# Reading a nanobody interface with IscX, mutant by mutant

The target is IscX, a small protein involved in iron-sulfur cluster assembly. Its site here consists mainly of a helix and the loop that follows.

Target sequence: MMCKALDGNIPYNNSKKHYTSSRIKLSKGRPDMGLRWTDTIDIAIELSEAHPDVDPQWVRFTDMHAWICALPEFSDDPTKSTEGLLEAIQMAWIDEAN

Starting nanobody: EVQLVESGGRLVRTGGSLRLSCAASGFTSNVPIMGWFRQAPGKEREVVAAIVISWGKPWHADFVKGRFTISRDNAKNTVYLQMNSLKPEDTAVYYCAALGGAPGSDNLETDYWGQGTQVTVSS

Folding the sequences together gives this model.
């Protein structure tokens, strides 16, 4: 649904704007479509939601890489990660888990 | 022993279609990502498509979007590349790969490569 009035359809937590934003923004795809490696904060949010039982301080980068590539919203080249980007995502994920 | 065996490469005319197959064997754990790469004469190897094995999420390079489709059959441990609307610039050796993940991947996750299959697209 492309329209603006849908916030009232699925309010299960007003403090969790991610749900509403996902429904509105992602249902029709933004022109830039999906998450790229440089979207480190948004990736970290998705990881925290997808893996709430993982302690990101102890995550292996090979596991995190695979999980990032498996996120439904992730649409970048799986071979183009860098160590710096993975570190940034990990740091943002640690912030989200606190 | 880990093996990746490509098949299906051949000569086709411009506008034609071709399906490549990559049968994987010998892996003791789940491979998270498999992909297709290609290398044309005088050019560097480039990624064409990749697939997340756990649930089949595909990714395609922009230069093949709408023409090539990667897919998997986990029951046969096989990954496919359906190639439609082929152009002469698609001429290359196509390689299947099992990808180990992040740059400088740890320990037990190394990239594995097949021997390649030649695709030639004539005018």
């Amino acid at each position: 649904m492309m329209c603006k009035a849908l916030d009232g359809n699925i309010p299960y937590n007003n403090s969790k704007k991610h749900y509403t934003s996902s429904r509105i923004k992602l249902s029709k795809g933004r022109p830039d479509m999906g998450l790229r490696w440089t979207d480190t904060i948004d990736i970290a949010i998705e990881l925290s939601e997808a893996h709430p039982d993982v302690d990101p301080q102890w995550v292996r980068f090979t596991d995190m890489h695979a999980w990032i590539c498996a996120l439904p919203e992730f649409s970048d080249d799986p071979t183009k990660s860098t160590e710096g980007l993975l570190e940034a995502i990990q740091m943002a994920w640690i912030d989200e888990a606190n | 022993e880990v093996q990746l065996v490509e098949s299906g490469g051949r000569l086709v005319r411009t506008g034609g279609s071709l399906r490549l197959s990559c049968a994987a064997s010998g892996f003791t754990s789940n491979v998270p990502i498999m992909g297709w790469f290609r290398q044309a004469p005088g050019k560097e190897r480039e990624v064409v498509a990749a697939i997340v094995i756990s649930w089949g999420k595909p990714w395609h390079a922009d230069f093949v979007k709408g023409r090539f489709t990667i897919s998997r059959d986990n029951a046969k441990n096989t990954v496919y590349l359906q190639m439609n609307s082929l152009k002469p610039e698609d001429t290359a050796v196509y390689y299947c790969a099992a990808l180990g993940g992040a740059p400088g991947s740890d320990n037990l996750e190394t990239d594995y490569w097949g021997q390649g299959t030649q695709v030639t697209v004539s005018s």

Numbering is sequential along each chain, not an antibody scheme, and residues belong to the nanobody unless marked as the target's. The target helix runs from Phe61 to Ala70, and its loop continues through Thr79.

Each mutant is compared with the baseline, the best design so far, and its replacements carry forward only if it improves on that design. All structures and outcomes are computed predictions about the interface, not measurements.

## Val52Phe + Lys57Phe + Pro103Leu

What happens with two new rings in CDR2 and a leucine in CDR3?

Result: The calculation strongly disfavors this mutant and finds no reliable pose. Val52 originally rests against target Cys69 and Ala70, while Lys57 hydrogen-bonds to the backbone of target Cys69, Leu71 and Phe74. Rings may crowd this spot.

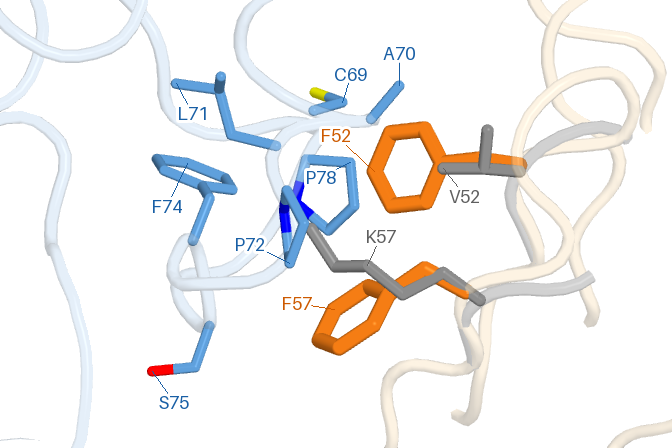
Lys57Phe + Val52Phe on the baseline's pose near target Cys69, Ala70 and Phe74, with old side chains gray, new ones orange and target residues blue. Only one of the repeated predictions is pictured each time, with dashes for its possible hydrogen bonds; the description keeps to bonds found in a majority of the models.

## Trp55Val

How does a small branched side chain compare with tryptophan in CDR2?

Result: It is predicted to strengthen binding greatly and becomes the baseline. Valine keeps contact with target Ala70, giving up a backbone hydrogen bond there and contact with target Pro72. Ile33 and Leu99 now reach target Pro78 and Thr79, respectively, so removing bulk may let the nanobody settle better.

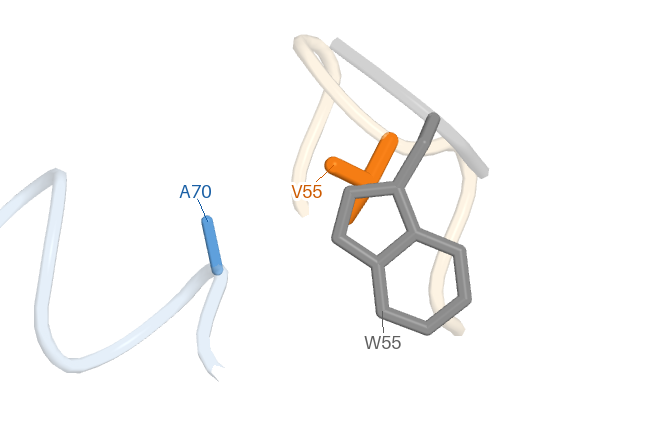
Trp55Val beside target Ala70, with the old binder laid onto the mutant's pose.

## Ser54Leu + Trp59Phe + Pro103Arg

What if CDR2 takes a leucine and a smaller ring while CDR3 gains a charge?

Result: The predicted effect is strongly negative. Phe59 still lies against target Asp76, Asp77 and Pro78, but Arg103 loses proline's contacts with target Ser81, Thr82 and Leu86. That loss may contribute, as may the smaller ring surface.

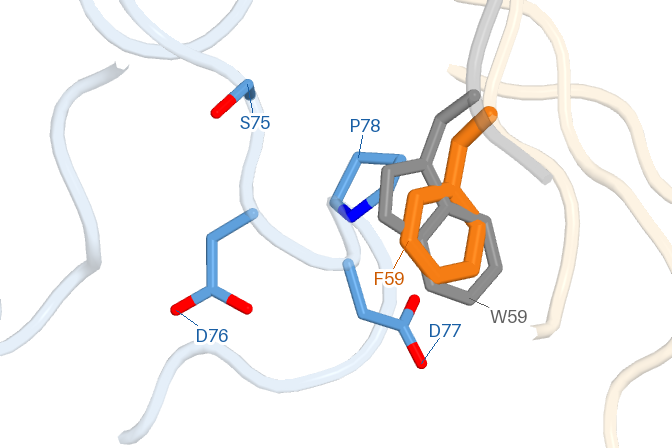
Trp59Phe beside target Ser75 through Pro78.

## Val52Leu + Ser54Gly + Asp111Met

How do leucine and glycine in CDR2 combine with methionine in CDR3?

Result: They are predicted to weaken binding. Leu52 keeps valine's partners and Met111 grazes target Thr79. However, the pose shifts, and both position 54 and Val55 lose touch with target Ala70.

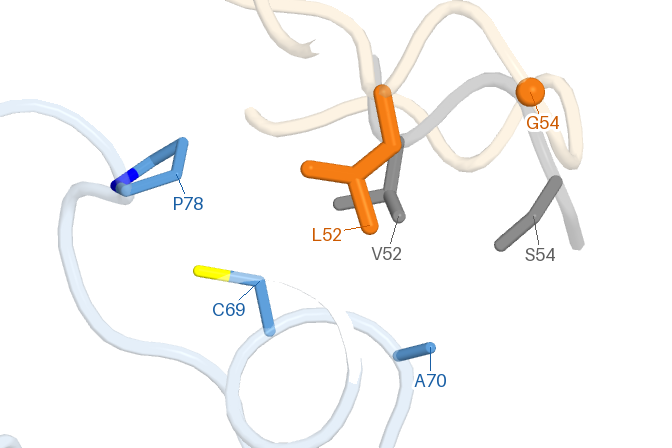
Val52Leu + Ser54Gly near target Cys69, Ala70 and Pro78.

## Val52Ile + Leu99Pro

What follows from an extra carbon in CDR2 and a proline in CDR3?

Result: The pair is predicted to destabilize the complex greatly. Ile52 retains target Cys69 and Ala70, but position 99 leaves target Thr79 and the nanobody moves. Proline restricts the backbone and may reshape CDR3.

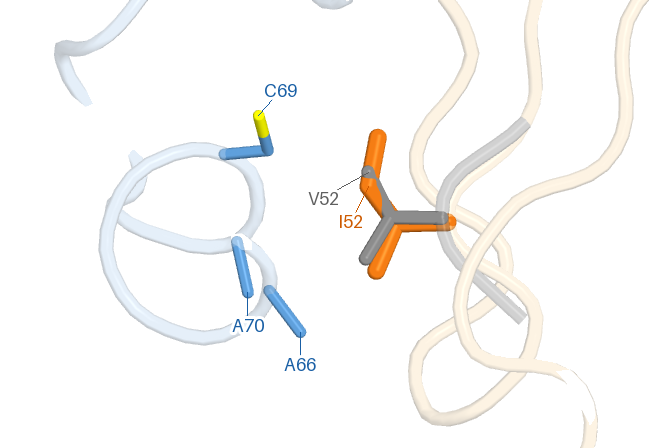
Val52Ile near target Ala66, Cys69 and Ala70, with the old binder superimposed.

## Val52Asn + Leu108Tyr

What about an amide in CDR2 and an aromatic ring in CDR3?

Result: This mutant is strongly disfavored by the calculation, and its placement is uncertain. Leu108 has no stable contact to lose, whereas Val52 covers target Cys69 and Ala70, a nonpolar patch that probably suits asparagine poorly.

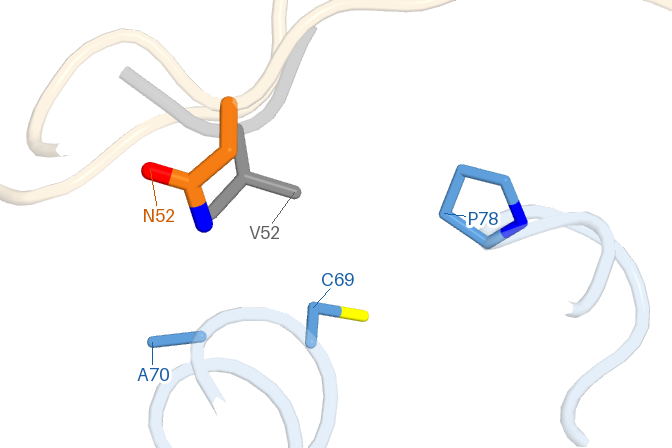
Val52Asn near target Cys69, Ala70 and Pro78.

## Lys57Val + Asp111Met

What happens when charges in CDR2 and CDR3 give way to nonpolar side chains?

Result: The predicted effect is positive, and both replacements enter the baseline. In a shifted pose, Val57 trades lysine's backbone hydrogen bonds for contact with target Ala70. Met111 brushes target Thr79, while Val52 and Val55 reach target Ala66. Neither replacement can be credited alone.

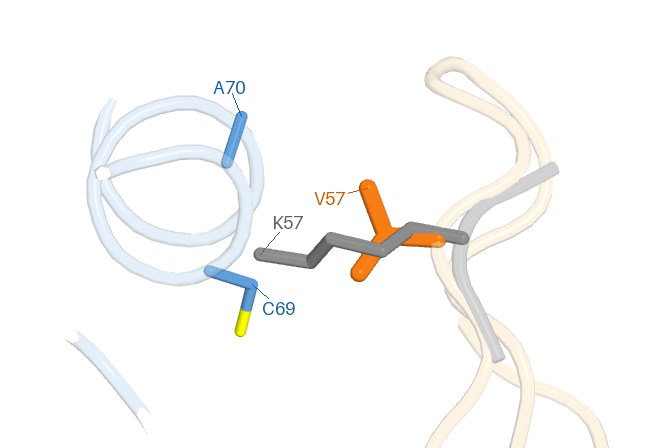
Lys57Val near target Cys69 and Ala70, with the old binder superimposed.

## Val31Asn

Does a polar replacement in CDR1 matter?

Result: It is predicted to weaken binding. Neither side chain steadily touches IscX. Elsewhere, Glu109 loses contact with target Glu83, but the local contacts do not explain the outcome.

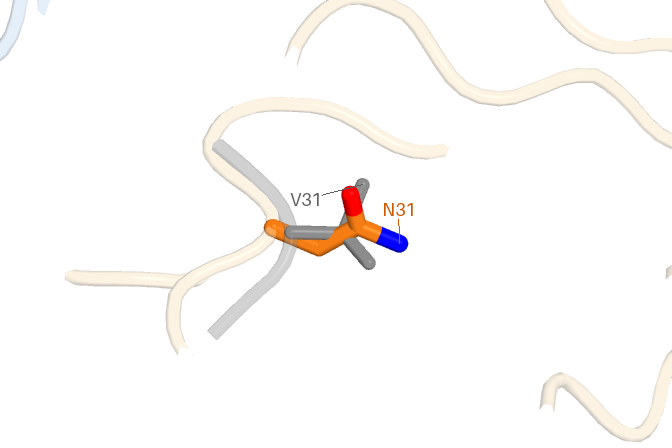
Val31Asn, with no target residue close enough to be drawn.

## Pro32Tyr + Val57Lys + Asn107Ala

How does a CDR1 tyrosine fare with lysine back in CDR2 and alanine in CDR3?

Result: The calculation favors this mutant, making it the baseline. Pro32 only grazes target Thr62, whereas Tyr32 spreads across target Thr62, His65 and Ala66. The pose shifts, and Lys57 regains its backbone hydrogen bonds. Its amino group plausibly suits the carbonyls exposed where the target helix ends. Ala107 makes only light contact, and the individual contributions remain unresolved.

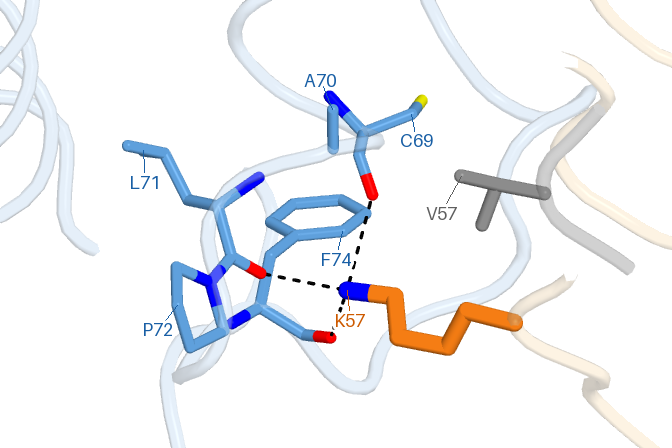
Val57Lys near target Cys69, Leu71 and Phe74.

## Val31Asn + Ala107Asn

What do asparagines in CDR1 and CDR3 do on this baseline?

Result: The predicted effect is about neutral, so the baseline stays. Asn31 now hydrogen-bonds to target Asp63 and touches target Trp67, but Tyr32 loses target His65 and Ala66. Gains and losses may cancel.

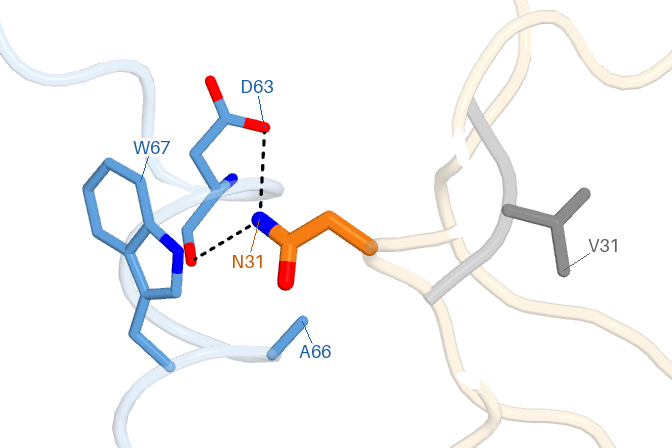
Val31Asn near target Asp63, Ala66 and Trp67, with the old binder superimposed.

## Val52Thr + Ser54Lys

How does CDR2 respond to a new hydroxyl and a positive charge?

Result: Binding is predicted to weaken sharply. Thr52 keeps target Cys69 but loses target Ala70, and Lys54 finds no steady partner. Threonine resembles valine in shape, so polarity may be at issue, though the lysine could also be responsible.

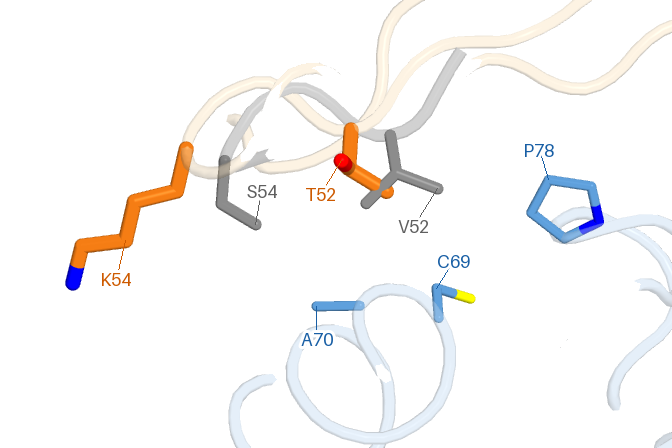
Val52Thr + Ser54Lys near target Cys69, Ala70 and Pro78.

## Tyr32Met + Leu99Tyr

What if CDR1 gives up a tyrosine and CDR3 acquires one?

Result: The calculation strongly disfavors the exchange. Of tyrosine's helix contacts, Met32 keeps only target Ala66. Tyr99 stays against target His65 and adds a hydrogen bond to target Ser81, but Glu109 loses its bond to that histidine. Reduced coverage of the helix may outweigh the gain.

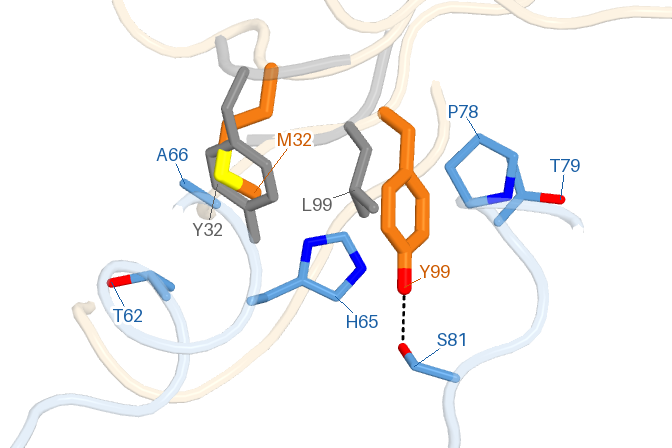
Tyr32Met + Leu99Tyr near target Thr62, His65, Ala66 and Ser81.

## Gly56Asp + Leu99Arg + Glu109Ile

What comes of redistributing charge across CDR2 and CDR3?

Result: This is predicted to destabilize the complex. Arg99 hydrogen-bonds to the backbone of target Thr79, while Asp56 makes no lasting contact. Positions 99 and 109 both leave target His65, and the latter also leaves target Thr62, again suggesting that the helix matters.

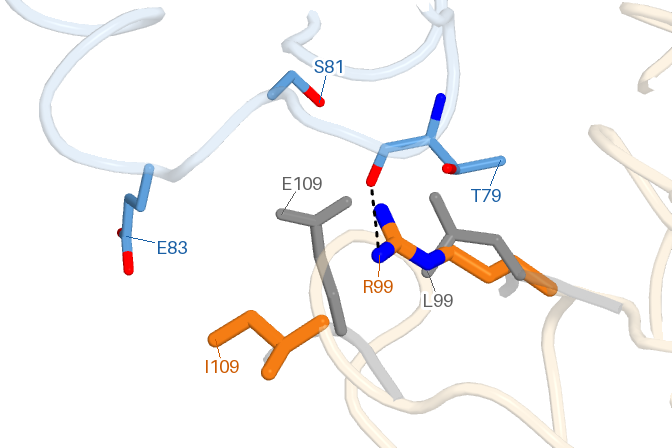
Glu109Ile + Leu99Arg near target Thr79, Ser81 and Glu83, with the old binder superimposed.

## Tyr32Thr + Lys57Tyr + Asp106Glu

How do a smaller CDR1 residue, a CDR2 ring and a longer CDR3 acid combine?

Result: Their predicted effect is strongly negative. Tyr57 finds contacts along the target loop, but the pose shifts and Thr32 loses the helix. Glu106 keeps aspartate's charge yet loses its salt bridge to target Arg60 and its backbone hydrogen bond to target Thr62.

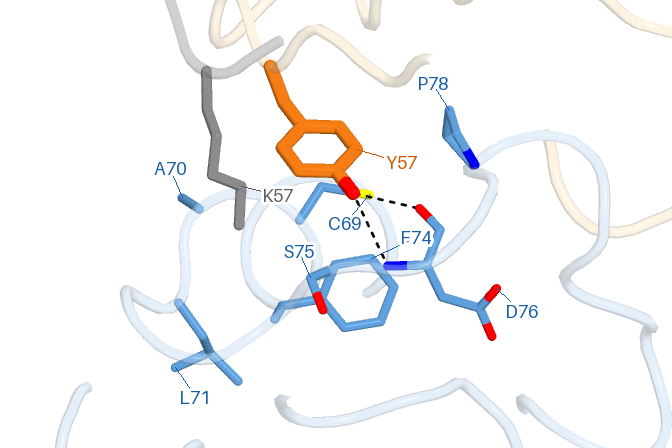
Lys57Tyr near target Cys69, Phe74, Asp76 and Pro78.

## Val55Tyr + Lys57Trp + Trp59Tyr

What happens with aromatic rings at all three of these CDR2 positions?

Result: The mutant is heavily disfavored by the calculation, with no dependable pose. Added bulk at 55 and 57 may crowd the end of the target helix, where valine and lysine sit in the baseline.

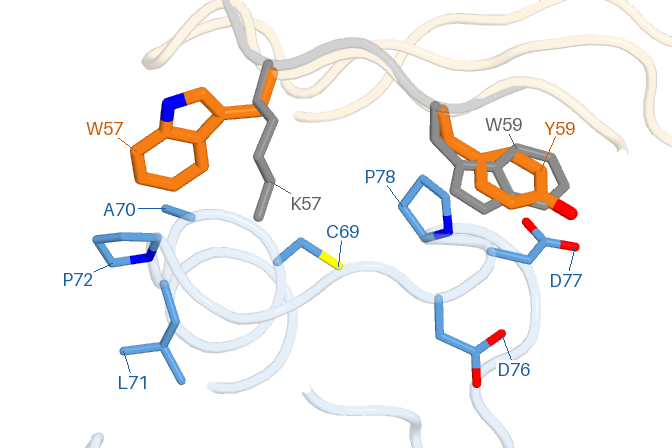
Lys57Trp + Trp59Tyr on the baseline's pose near target Cys69, Leu71, Asp76 and Pro78.

## Met111Ala

What does shortening this CDR3 side chain do?

Result: It is predicted to weaken binding. Met111 rests against target Thr79, which alanine does not reach. The pose shifts, and Asp106 and Glu109 lose hydrogen bonds to the helix. Methionine's length may therefore help position CDR3.

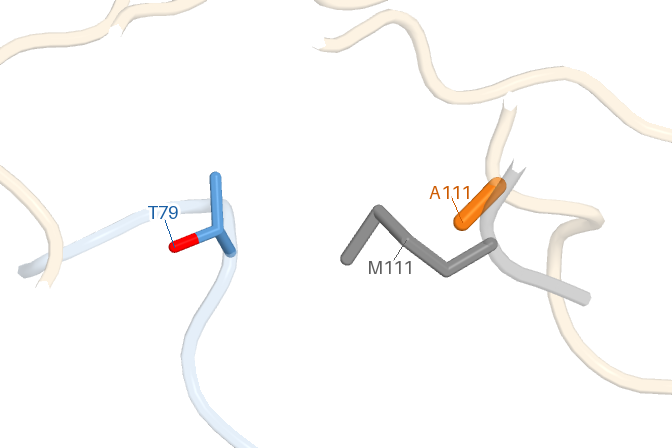
Met111Ala beside target Thr79.

## Ser54Met + Lys57Met + Gly101Asn

How do two CDR2 methionines fare alongside a CDR3 asparagine?

Result: They are predicted to destabilize the complex severely, and no trustworthy pose emerges. Met57 cannot donate lysine's hydrogen bonds, but neither can the valine accepted earlier, so that loss is at most a partial explanation.

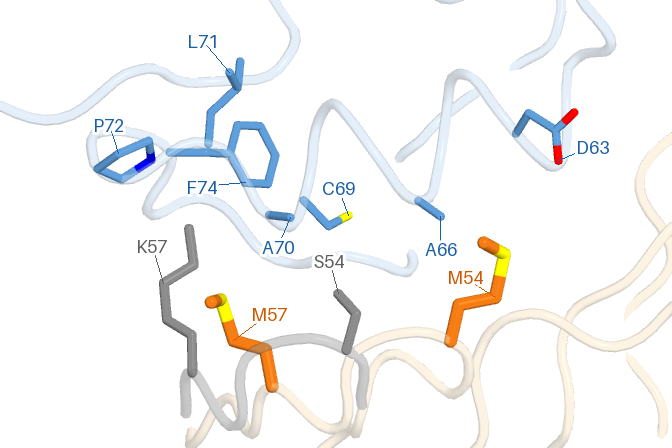
Lys57Met + Ser54Met near target Ala66, Cys69, Ala70 and Phe74.

## Tyr32Gln + Trp59Lys + Glu109Leu

What if polar chains replace rings in CDR1 and CDR2 while CDR3 loses an acid?

Result: The predicted effect is strongly negative. Gln32 hydrogen-bonds to the helix, while Leu109 keeps glutamate's packing without its bond to target His65. Lys59 still follows the loop but loses target Asp77 and approaches target Arg36, where like charges may repel.

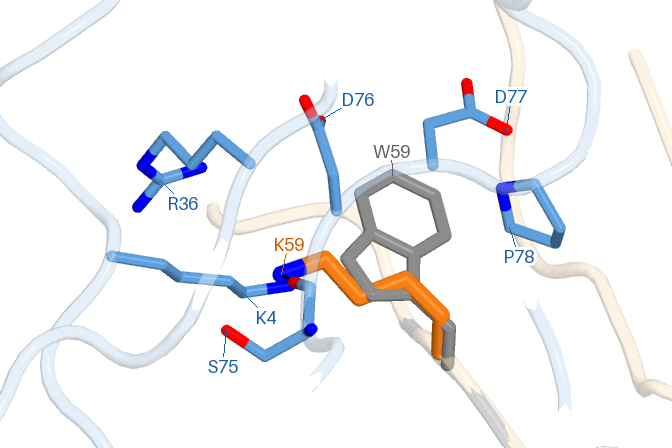
Trp59Lys near target Arg36 and Ser75 through Pro78, with the old binder superimposed.

## Lys57Phe + Trp59Asn + Asp106Ser

What follows from phenylalanine and asparagine in CDR2 with serine in CDR3?

Result: Binding is predicted to weaken greatly, and the pose is unresolved. The mutant removes lysine's amino group, tryptophan's broad surface and the charge paired with target Arg60. Any of these could matter.

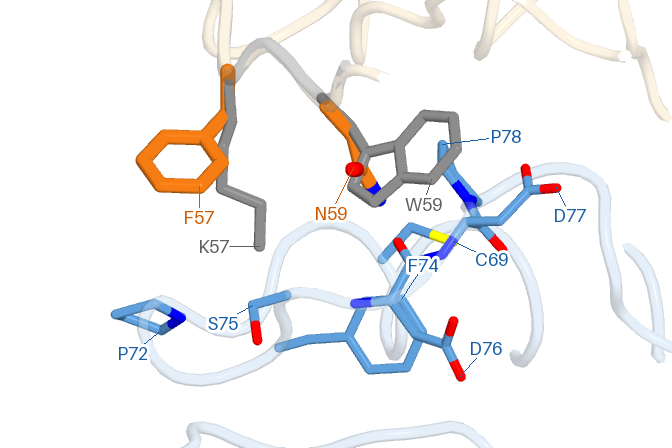
Lys57Phe + Trp59Asn on the baseline's pose near target Cys69 and Phe74 through Pro78.

## What IscX wants from a binder

The best design carries Pro32Tyr + Trp55Val + Asn107Ala + Asp111Met. The calculation strongly favors it over the start and predicts its interface with confidence.

Final sequence: EVQLVESGGRLVRTGGSLRLSCAASGFTSNVYIMGWFRQAPGKEREVVAAIVISVGKPWHADFVKGRFTISRDNAKNTVYLQMNSLKPEDTAVYYCAALGGAPGSDALETMYWGQGTQVTVSS

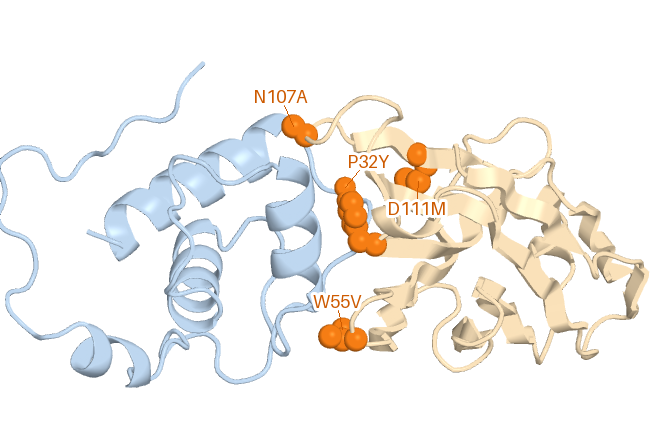
The final complex, with IscX pale blue, the nanobody pale orange and side chains that differ from the start as orange spheres.

The predictions favor covering both helix and loop. On the helix, aromatic Tyr32 spans target Thr62, His65 and Ala66. Leu99 and Glu109 meet target His65, and the short acid Asp106 pairs with target Arg60. At the helix end, compact nonpolar Val52 and Val55 cover target Ala70, while Lys57 bonds to the nearby backbone. Valine is also accepted at 57 alongside Met111.

Along the loop, the predictions favor broad Trp59 against target Asp76 through Pro78. Nonpolar Ile33 and Ala50 meet target Pro78, and Phe37 and the long Met111 meet target Thr79.

They discourage rings at 55 or 57, larger or polar residues at 52, smaller residues at 59, and trading helix contacts for scattered hydrogen bonds. Single replacements support valine over tryptophan at 55, methionine over alanine at 111 and, on one baseline, valine over asparagine at 31. The other preferences are less certain, being inferred from combined replacements and modelled contacts.